Nanobody design against a Nitrospira HPt domain-containing protein

A methionine stands out on the largely polar, helical site that this nanobody addresses on its target, an HPt domain-containing protein from Nitrospira. The site also includes a leucine, threonines, arginines and aspartates. Binding was never measured, and every structure and outcome here is a computed prediction.

Target sequence: MMHHHAEPGSDKIPVRIDSSLEAIIPGFLANRQRDLTTIESCLKQGDLNTIRMLGHRMKGDGGGYGFDQISVIGDQLERAAMAHNLSALQDHLKGLKDFLARVEIVYIH

Starting nanobody: QVQLQESGGGLVQAGGSLKLSCTASGLTFSVYAMGWFRQIARKKREFVASISSDGSSTNYLDSVKGRFIISRDDAKNTLYLQMNSLKPEDTAVYYCAAALLYFGTPSESEYDYWGQGTQVTVSS

The predicted pose of the binder on its target:
């Protein structure tokens, strides 16, 4: 069974963002892409504490920019790192990668 | 546990050079931005230089630009500060710091881990 969001024929995940933030959103998303790479490196080295720290920060940062899904993934990563649950960490990392590949910003005023 | 250990400090004459090292353990060095700070006696600790986690971006305190060079060797988990054309006002305790950020920052509150410092004394 395929997993996809709401609409048939759409791969996009729309996120509504106040247009006053337009100048900073690309940088915010680029930083999340770097977080993905960081978590991959830390998993390979068994550095779960760094993953926990990143998860905690991502949880807070997502809400500040209106990215609720990023906050959810951050909480999941933090919890899985604290639990030393490598299987869950890999699942949540896949979720982050999928979200970043599919997110579509809809600026509103 | 995370440990940052500075070395390479000492006494040097004005105009001379020193190279500081900071060896890190207990963390994934390559994902941390790194910085050097210094504390002149009885003053606030001040930013000196920083380097991004991938080494591609550096930032310097204006008074050390062109004289100090920050670099990193991720294979050795080591941060460096090459200090050239040293002046008496460069006399300070130099601290290594690590931040879980891509870019280094002059803001000391963003750094998660700190070394214990190494004394650099520049005589006139």
């Amino acid at each position: 069974m395929m997993h996809h969001h709401a609409e048939p024929g759409s791969d996009k995940i729309p996120v509504r963002i106040d247009s006053s933030l337009e100048a900073i959103i690309p940088g915010f998303l680029a930083n999340r892409q770097r977080d993905l790479t960081t978590i991959e490196s830390c998993l390979k080295q068994g550095d779960l504490n760094t993953i926990r720290m990143l998860g905690h920060r991502m949880k807070g940062d997502g809400g500040g920019y209106g990215f609720d899904q990023i906050s959810v993934i951050g909480d999941q990563l933090e919890r899985a790192a604290m639990a030393h649950n490598l299987s869950a960490l890999q699942d949540h990392l896949k979720g982050l990668k999928d979200f970043l590949a599919r997110v579509e910003i809809v600026y509103i005023h | 546990q995370v440990q940052l250990q500075e070395s390479g400090g000492g006494l040097v004459q004005a105009g001379g050079s020193l190279k500081l090292s900071c060896t890190a353990s207990g963390l994934t060095f390559s994902v941390y931005a790194m910085g050097w700070f210094r504390q002149i006696a009885r003053k606030k600790r001040e930013f000196v230089a920083s380097i991004s986690s991938d080494g591609s971006s550096t930032n310097y305190l204006d008074s050390v630009k062109g004289r100090f060079i920050i670099s990193r060797d991720d294979a050795k988990n080591t941060l460096y500060l090459q200090m050239n054309s040293l002046k008496p006002e460069d006399t300070a305790v130099y601290y290594c710091a690590a931040a879980l950020l891509y870019f280094g920052t002059p803001s000391e509150s963003e750094y998660d881990y700190w070394g214990q410092g190494t004394q650099v004394t520049v005589s006139s």

Numbering is sequential along each chain and follows no antibody scheme. Residues are the binder's unless assigned to the target. Each mutant is built on and compared with the current lead, initially the starting nanobody.

Mutant 1. Leu101Phe and Tyr102His alter CDR3, where Leu101 grazes target Arg57 and Tyr102 rests against target Arg34. Carrying both, the binder is predicted to bind worse than the current lead. The new side chains keep those contacts, and Thr28 gains one with target Gln45, so the contacts do not explain the decline.

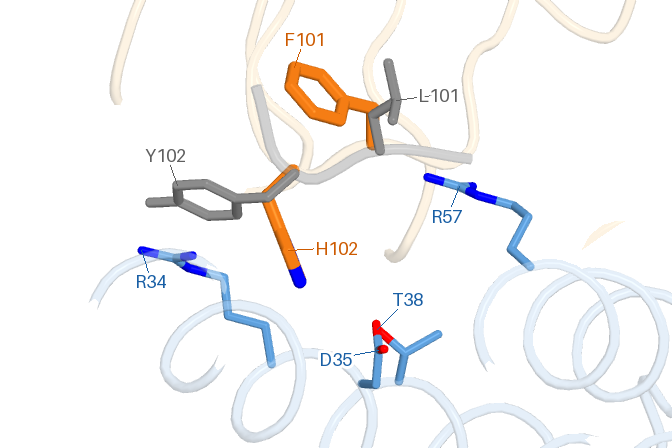
Tyr102His and Leu101Phe, with old side chains in gray, new ones in orange, and target Arg34, Asp35, Thr38 and Arg57 in blue. The close-ups each come from a single predicted structure, whose polar contacts are dashed; some don't hold up in repeat predictions, and the text doesn't count them.

Mutant 2. Tyr32Ser removes a CDR1 tyrosine that touches and hydrogen-bonds to target Thr50. In CDR3, Leu100Tyr replaces a leucine nestled against target Thr50, Met53 and Leu54, and Asp112Ile changes another neighbour of that methionine. Edited this way, the binder is expected to bind far less strongly. No reliable binding pose emerges. Shrinking one contact residue while enlarging another may spoil the fit around target Thr50.

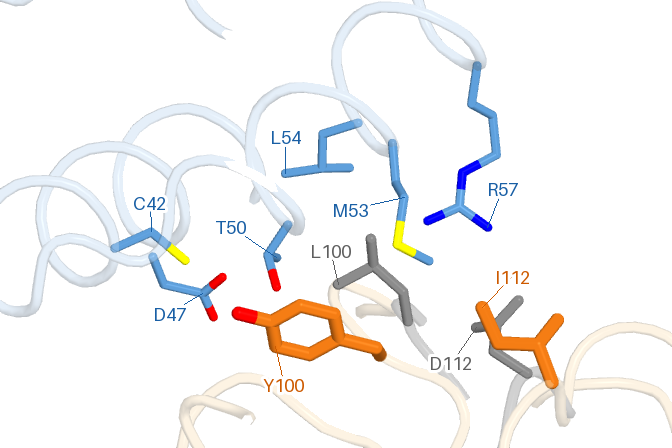
Leu100Tyr and Asp112Ile, overlaid on the lead's pose near target Thr50, Met53 and Leu54.

Mutant 3. Leu27Lys changes a CDR1 residue that brushes Asp47 in a target loop, and Asp112Ser changes one lying against target Met53. The pair renders the modelled binder much less sticky toward the target. It cannot be placed with confidence, and the modest contacts of the old residues do not explain so large a loss.

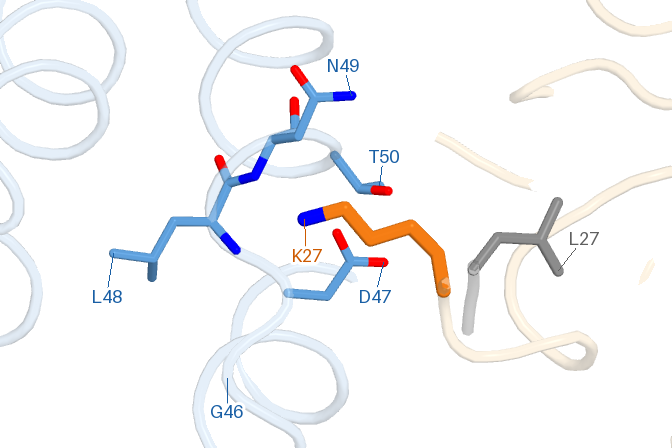
Leu27Lys, overlaid on the lead's pose near target Asp47, Asn49 and Thr50.

Mutant 4. Phe103Gly, Gly104Pro and Glu108Pro change CDR3 residues that have no lasting contact with the target. Their predicted effect is to improve binding, and this mutant becomes the current lead. The new residues also make no steady contact, but Tyr102 gains hydrogen bonds to target Thr38 and to the side chain and backbone of target Asp35. Proline restricts a backbone and glycine permits unusual turns, so together the substitutions may shape the loop to present Tyr102 better.

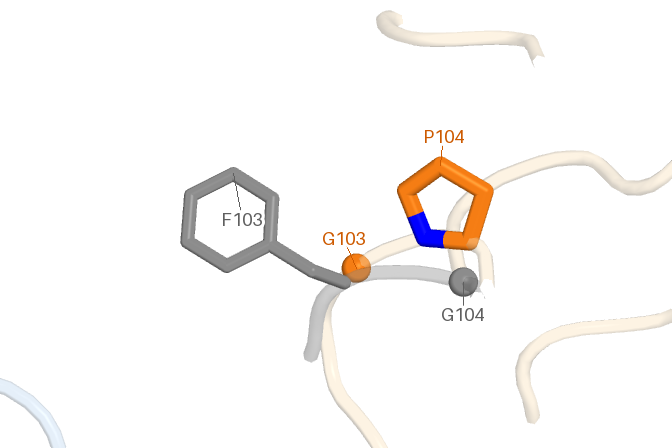
Phe103Gly and Gly104Pro, with no target residue near enough to draw.

Mutant 5. Leu100Tyr enlarges the leucine beside target Thr50, Met53 and Leu54, while Tyr102Asp replaces the tyrosine bonded to target Arg34, Asp35 and Thr38. With these, the binder is predicted to bind far worse than the current lead. It has no dependable pose. Aspartate probably cannot match the tyrosine's reach and may be repelled by target Asp35, while a ring at 100 may be too bulky.

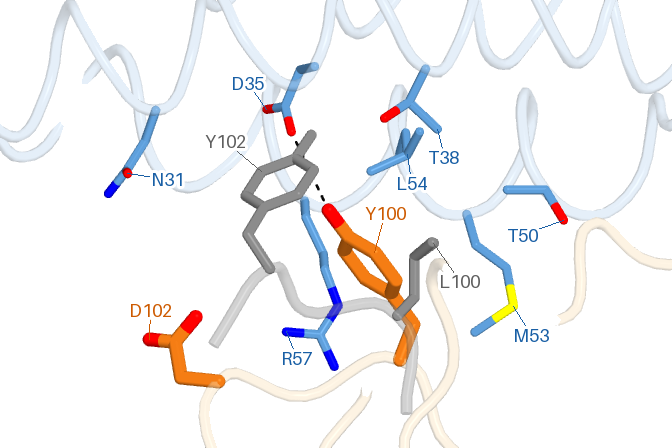
Leu100Tyr and Tyr102Asp with target Asp35, Thr38, Met53 and Leu54.

Mutant 6. Glu110Asp shortens a CDR3 side chain with no steady target contact, and Asp112Asn neutralizes the one against target Met53. So edited, the binder is expected to bind more strongly, and both substitutions are carried forward. Asn112 still touches the methionine, and Asp110 gains no partner. A neutral amide may suit that nonpolar neighbour better than a charge, although either substitution could be responsible.

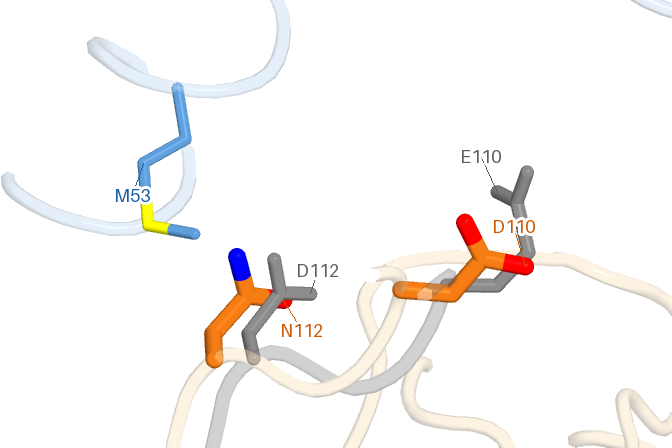
Asp112Asn and Glu110Asp with target Met53.

Mutant 7. Val31Leu enlarges the CDR1 residue against target Thr38, Tyr102Leu replaces the partner of target Arg34, Asp35 and Thr38, and Pro106Asp alters a CDR3 position without steady contacts. In the prediction, these make the binder far less sticky. No convincing complex forms. Leucine's inability to form side-chain hydrogen bonds at 102 is a plausible cause, though the other changes may contribute.

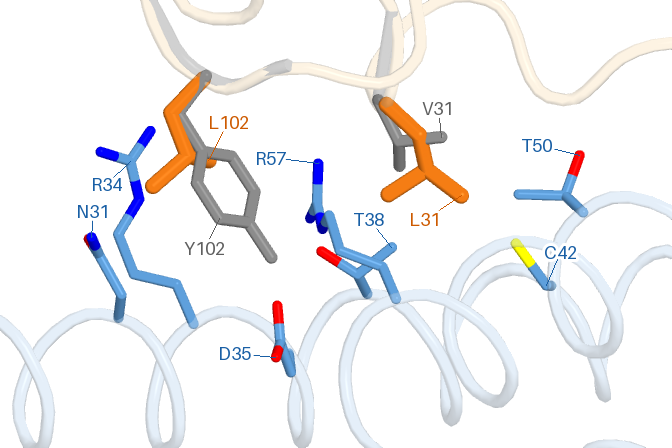
Tyr102Leu and Val31Leu, overlaid on the lead's pose near target Arg34, Asp35 and Thr38.

Mutant 8. Tyr102Leu removes the ring lying along target Arg34, and Asn112Asp restores the original residue beside target Met53. What this does to computed binding is reduce it sharply. The pose becomes uncertain. Because earlier leads dock with Asp112, suspicion falls mainly on the loss of the tyrosine and its hydrogen bonds.

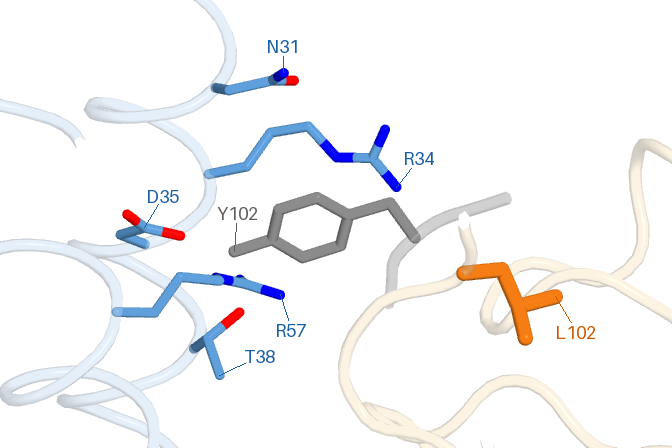
Tyr102Leu, overlaid on the lead's pose near target Asn31, Arg34, Asp35 and Thr38.

Mutant 9. Tyr32Asn and Leu100His change the two residues against target Thr50, and Tyr102His changes the one bonded to target Arg34, Asp35 and Thr38. Carrying all three, the binder is predicted to bind far worse than the current lead. It finds no reliable position. His102 still allows a pose in mutant 1, so the polar replacements at 32 and 100 probably add to the damage.

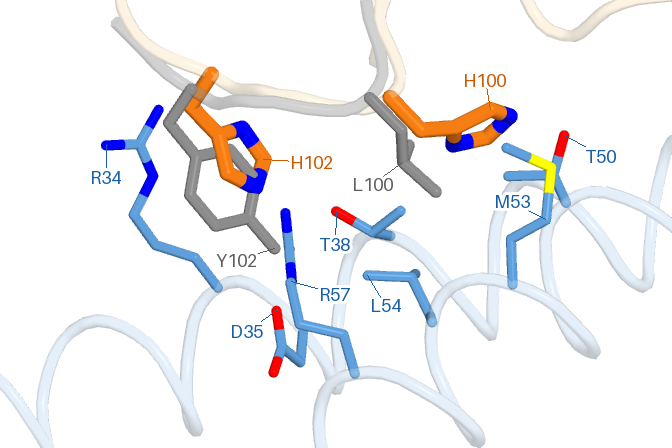
Tyr102His and Leu100His, overlaid on the lead's pose near target Arg34, Asp35, Thr50 and Met53.

Mutant 10. Leu100Ser puts a small polar residue in place of the leucine on target Thr50, Met53 and Leu54, and Tyr102Leu replaces the tyrosine reaching target Asp35 and Thr38. With these changes, the binder is expected to hold the target much less strongly. No trustworthy pose remains, plausibly because nonpolar packing and hydrogen bonding are lost together.

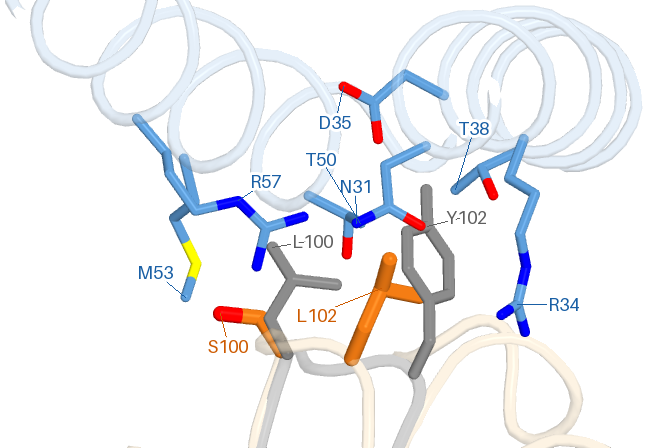
Tyr102Leu and Leu100Ser, overlaid on the lead's pose near target Asp35, Thr38, Thr50 and Met53.

Mutant 11. Tyr32Leu and Tyr113Ile replace tyrosines hydrogen-bonded to target Thr50 and Asn49 respectively, the latter from the end of CDR3. Leu100Thr shortens the side chain against target Met53 and Leu54. Together they leave the modelled binder far less sticky. Its placement is unresolved. Losing the tyrosine hydroxyls and the leucine's reach could each matter.

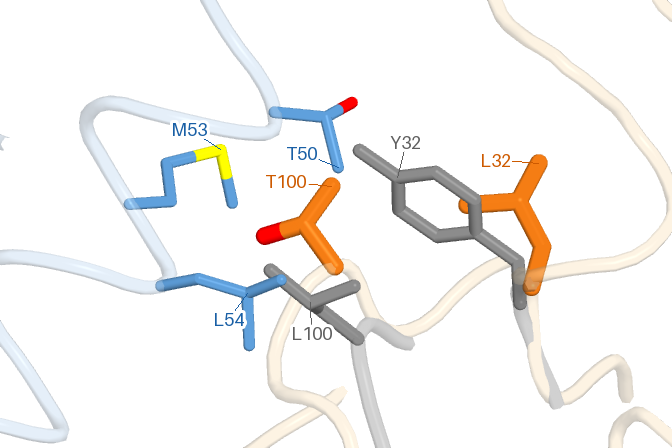
Leu100Thr and Tyr32Leu, overlaid on the lead's pose near target Thr50, Met53 and Leu54.

Mutant 12. Thr28Trp replaces a CDR1 threonine that touches target Gln45 and hydrogen-bonds to target Asp47 through both backbone and side chain. Leu100Val and Asn112Val alter two neighbours of target Met53. The predicted effect is a large reduction in binding. There is no credible pose. Tryptophan may be too large to stand in for threonine, and valine may be too short at 100.

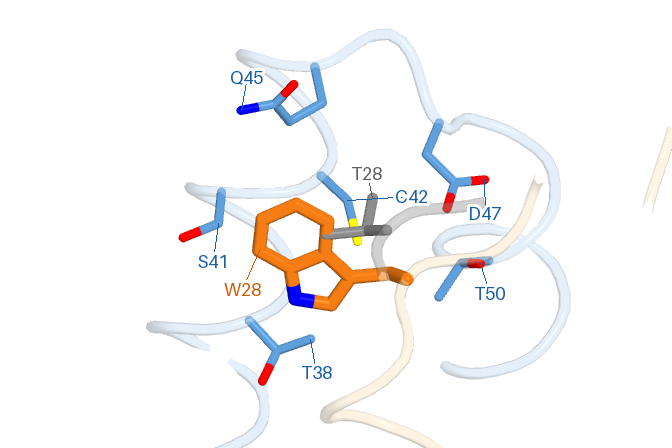
Thr28Trp with target Cys42, Gln45 and Asp47.

Mutant 13. Leu100Tyr and Tyr102Leu swap the leucine facing target Met53 and Leu54 with the tyrosine facing target Arg34, Asp35 and Thr38. Carrying the swap, the binder is computed to bind far worse than the current lead. It no longer docks convincingly. The loop's composition is unchanged, which suggests that each side chain needs its own patch of the target.

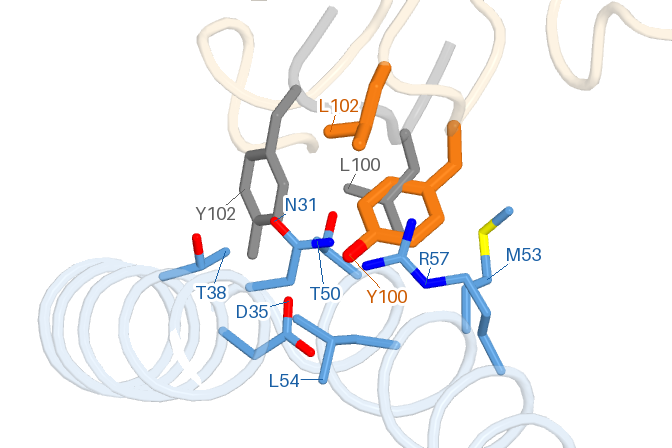
Leu100Tyr and Tyr102Leu with target Asp35, Thr38, Met53 and Leu54.

Mutant 14. Leu27Phe and Leu101Met change leucines that only skim target Asp47 and Arg57 respectively. After these substitutions, the binder is expected to bind more strongly, and it becomes the current lead. Both new residues remain at the fringe, and Asn112 loses its close contact with target Met53, so the contacts do not explain the gain. Better packing within the binder's own loops is one possibility.

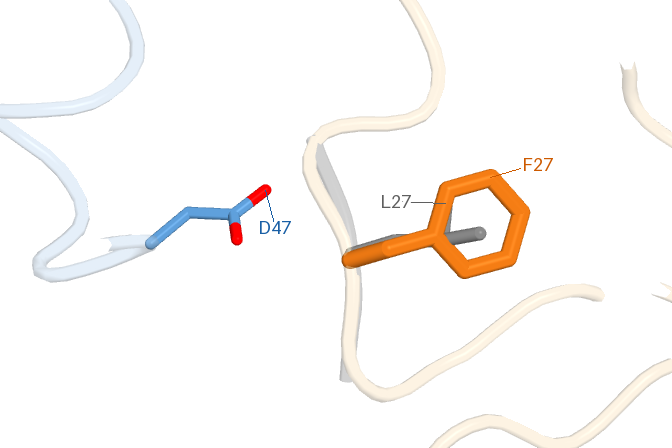
Leu27Phe with target Asp47.

Mutant 15. Tyr102Leu and Asn112Asp are applied to the new lead, where Tyr102 touches target Asn31 as well as its earlier partners and Asn112 only grazes target Met53. They make the binder far less sticky in the prediction. As in mutant 8, no reliable pose is found, suggesting that Phe27 and Met101 cannot make up for the missing tyrosine.

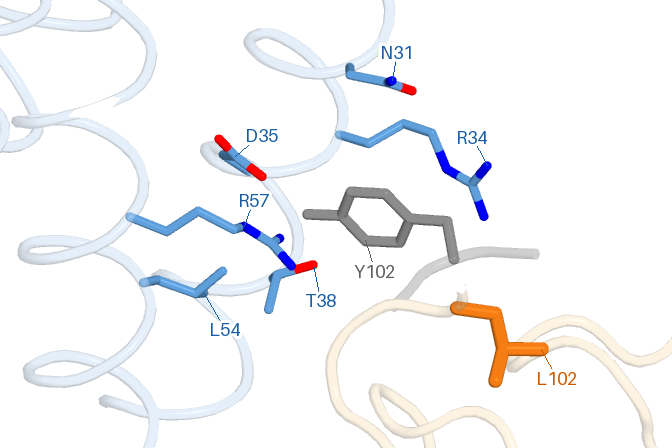
Tyr102Leu, overlaid on the lead's pose near target Asn31, Arg34, Asp35 and Thr38.

Mutant 16. Val31Met lengthens the side chain resting on target Thr38, and Tyr102Leu replaces the tyrosine hydrogen-bonded to that same threonine. Relative to the current lead, this greatly reduces predicted binding. The binder has no settled position, like every mutant with Leu102, so the effect of Met31 itself is unclear.

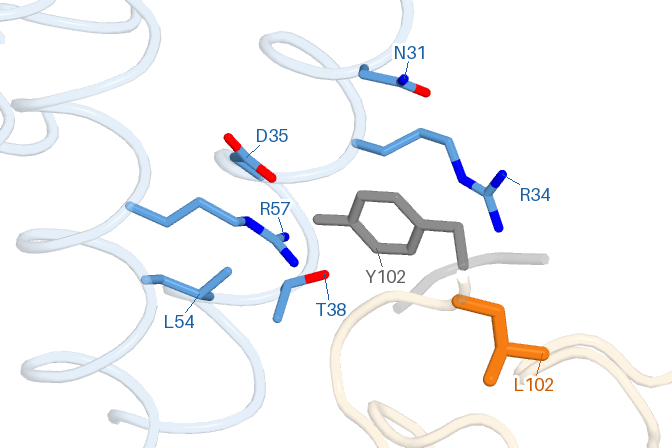
Tyr102Leu, overlaid on the lead's pose near target Arg34, Asp35 and Thr38.

Mutant 17. Phe27Leu and Met101Leu restore the leucines that skim target Asp47 and Arg57, while Leu100Ser replaces the one against target Thr50, Met53 and Leu54. With all three, the binder is predicted to bind far worse than the current lead. No dependable pose survives. This sequence differs from mutant 6, which does dock, only by Leu100Ser, so the lost pose traces to that substitution. Serine is probably too small and polar to cover the patch.

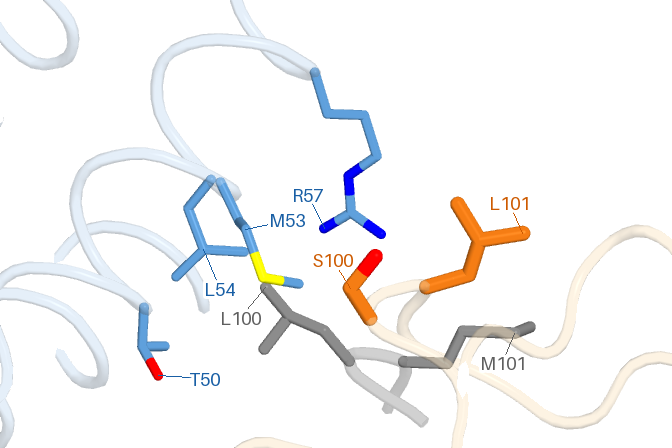
Leu100Ser and Met101Leu with target Thr50, Met53, Leu54 and Arg57.

Mutant 18. Val31Gln changes the valine on target Thr38, Leu100Asn the leucine on target Met53 and Leu54, and Tyr102His the tyrosine bonded to target Arg34, Asp35 and Thr38. Edited this way, the binder is expected to bind much less strongly. It cannot be positioned reliably. Amides are likely poor substitutes for the nonpolar contacts, and histidine may not reach the tyrosine's partners.

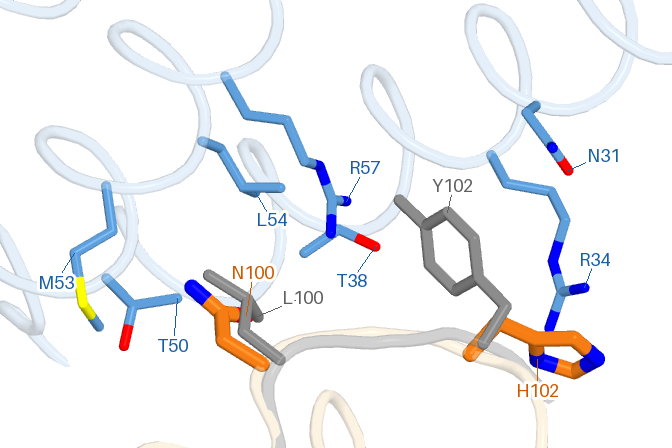
Tyr102His and Leu100Asn, overlaid on the lead's pose near target Arg34, Thr38, Met53 and Leu54.

The best design overall is mutant 14, which carries Leu27Phe, Leu101Met, Phe103Gly, Gly104Pro, Glu108Pro, Glu110Asp and Asp112Asn. It is predicted to bind far better than the starting nanobody, with moderate confidence in the modelled interface.

Final sequence: QVQLQESGGGLVQAGGSLKLSCTASGFTFSVYAMGWFRQIARKKREFVASISSDGSSTNYLDSVKGRFIISRDDAKNTLYLQMNSLKPEDTAVYYCAAALMYGPTPSPSDYNYWGQGTQVTVSS

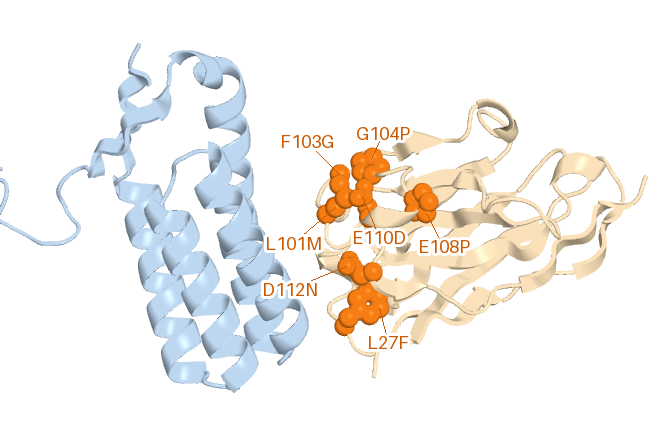
The final complex, with the target in pale blue, the binder in pale orange and side chains that differ from the start as orange spheres.

Against this target, the predictions favor two CDR3 anchors. Leu100 supplies a medium-sized nonpolar side chain for target Thr50, Met53 and Leu54, and its backbone hydrogen-bonds to target Arg57. Tyr102 lies against target Asn31 and Arg34 and hydrogen-bonds to target Asp35, Thr38 and the Arg34 backbone, a role that appears to need a long aromatic side chain with a polar tip.

Around these, the favored design keeps a small hydroxyl-bearing Thr28 by target Cys42, Gln45 and Asp47, and a compact Val31 on target Thr38. Tyr32 and Tyr113 hydrogen-bond to target Thr50 and Asn49 respectively, and Asp54 in CDR2 forms a salt bridge with target Arg34. These preferences are less certain, because Asp54 is never varied and the others change only alongside an anchor.

The predicted gains come from grouped substitutions at or beyond the edge of the interface: glycine and prolines following Tyr102, Asp110 with a neutral Asn112, and nonpolar Phe27 with Met101. The edge is not freely changeable, since Lys27 with Ser112 fares very poorly. Above all, the predictions favor refining the surrounding loops while avoiding small, polar or aromatic replacements for Leu100, and leucine, aspartate or histidine in place of Tyr102.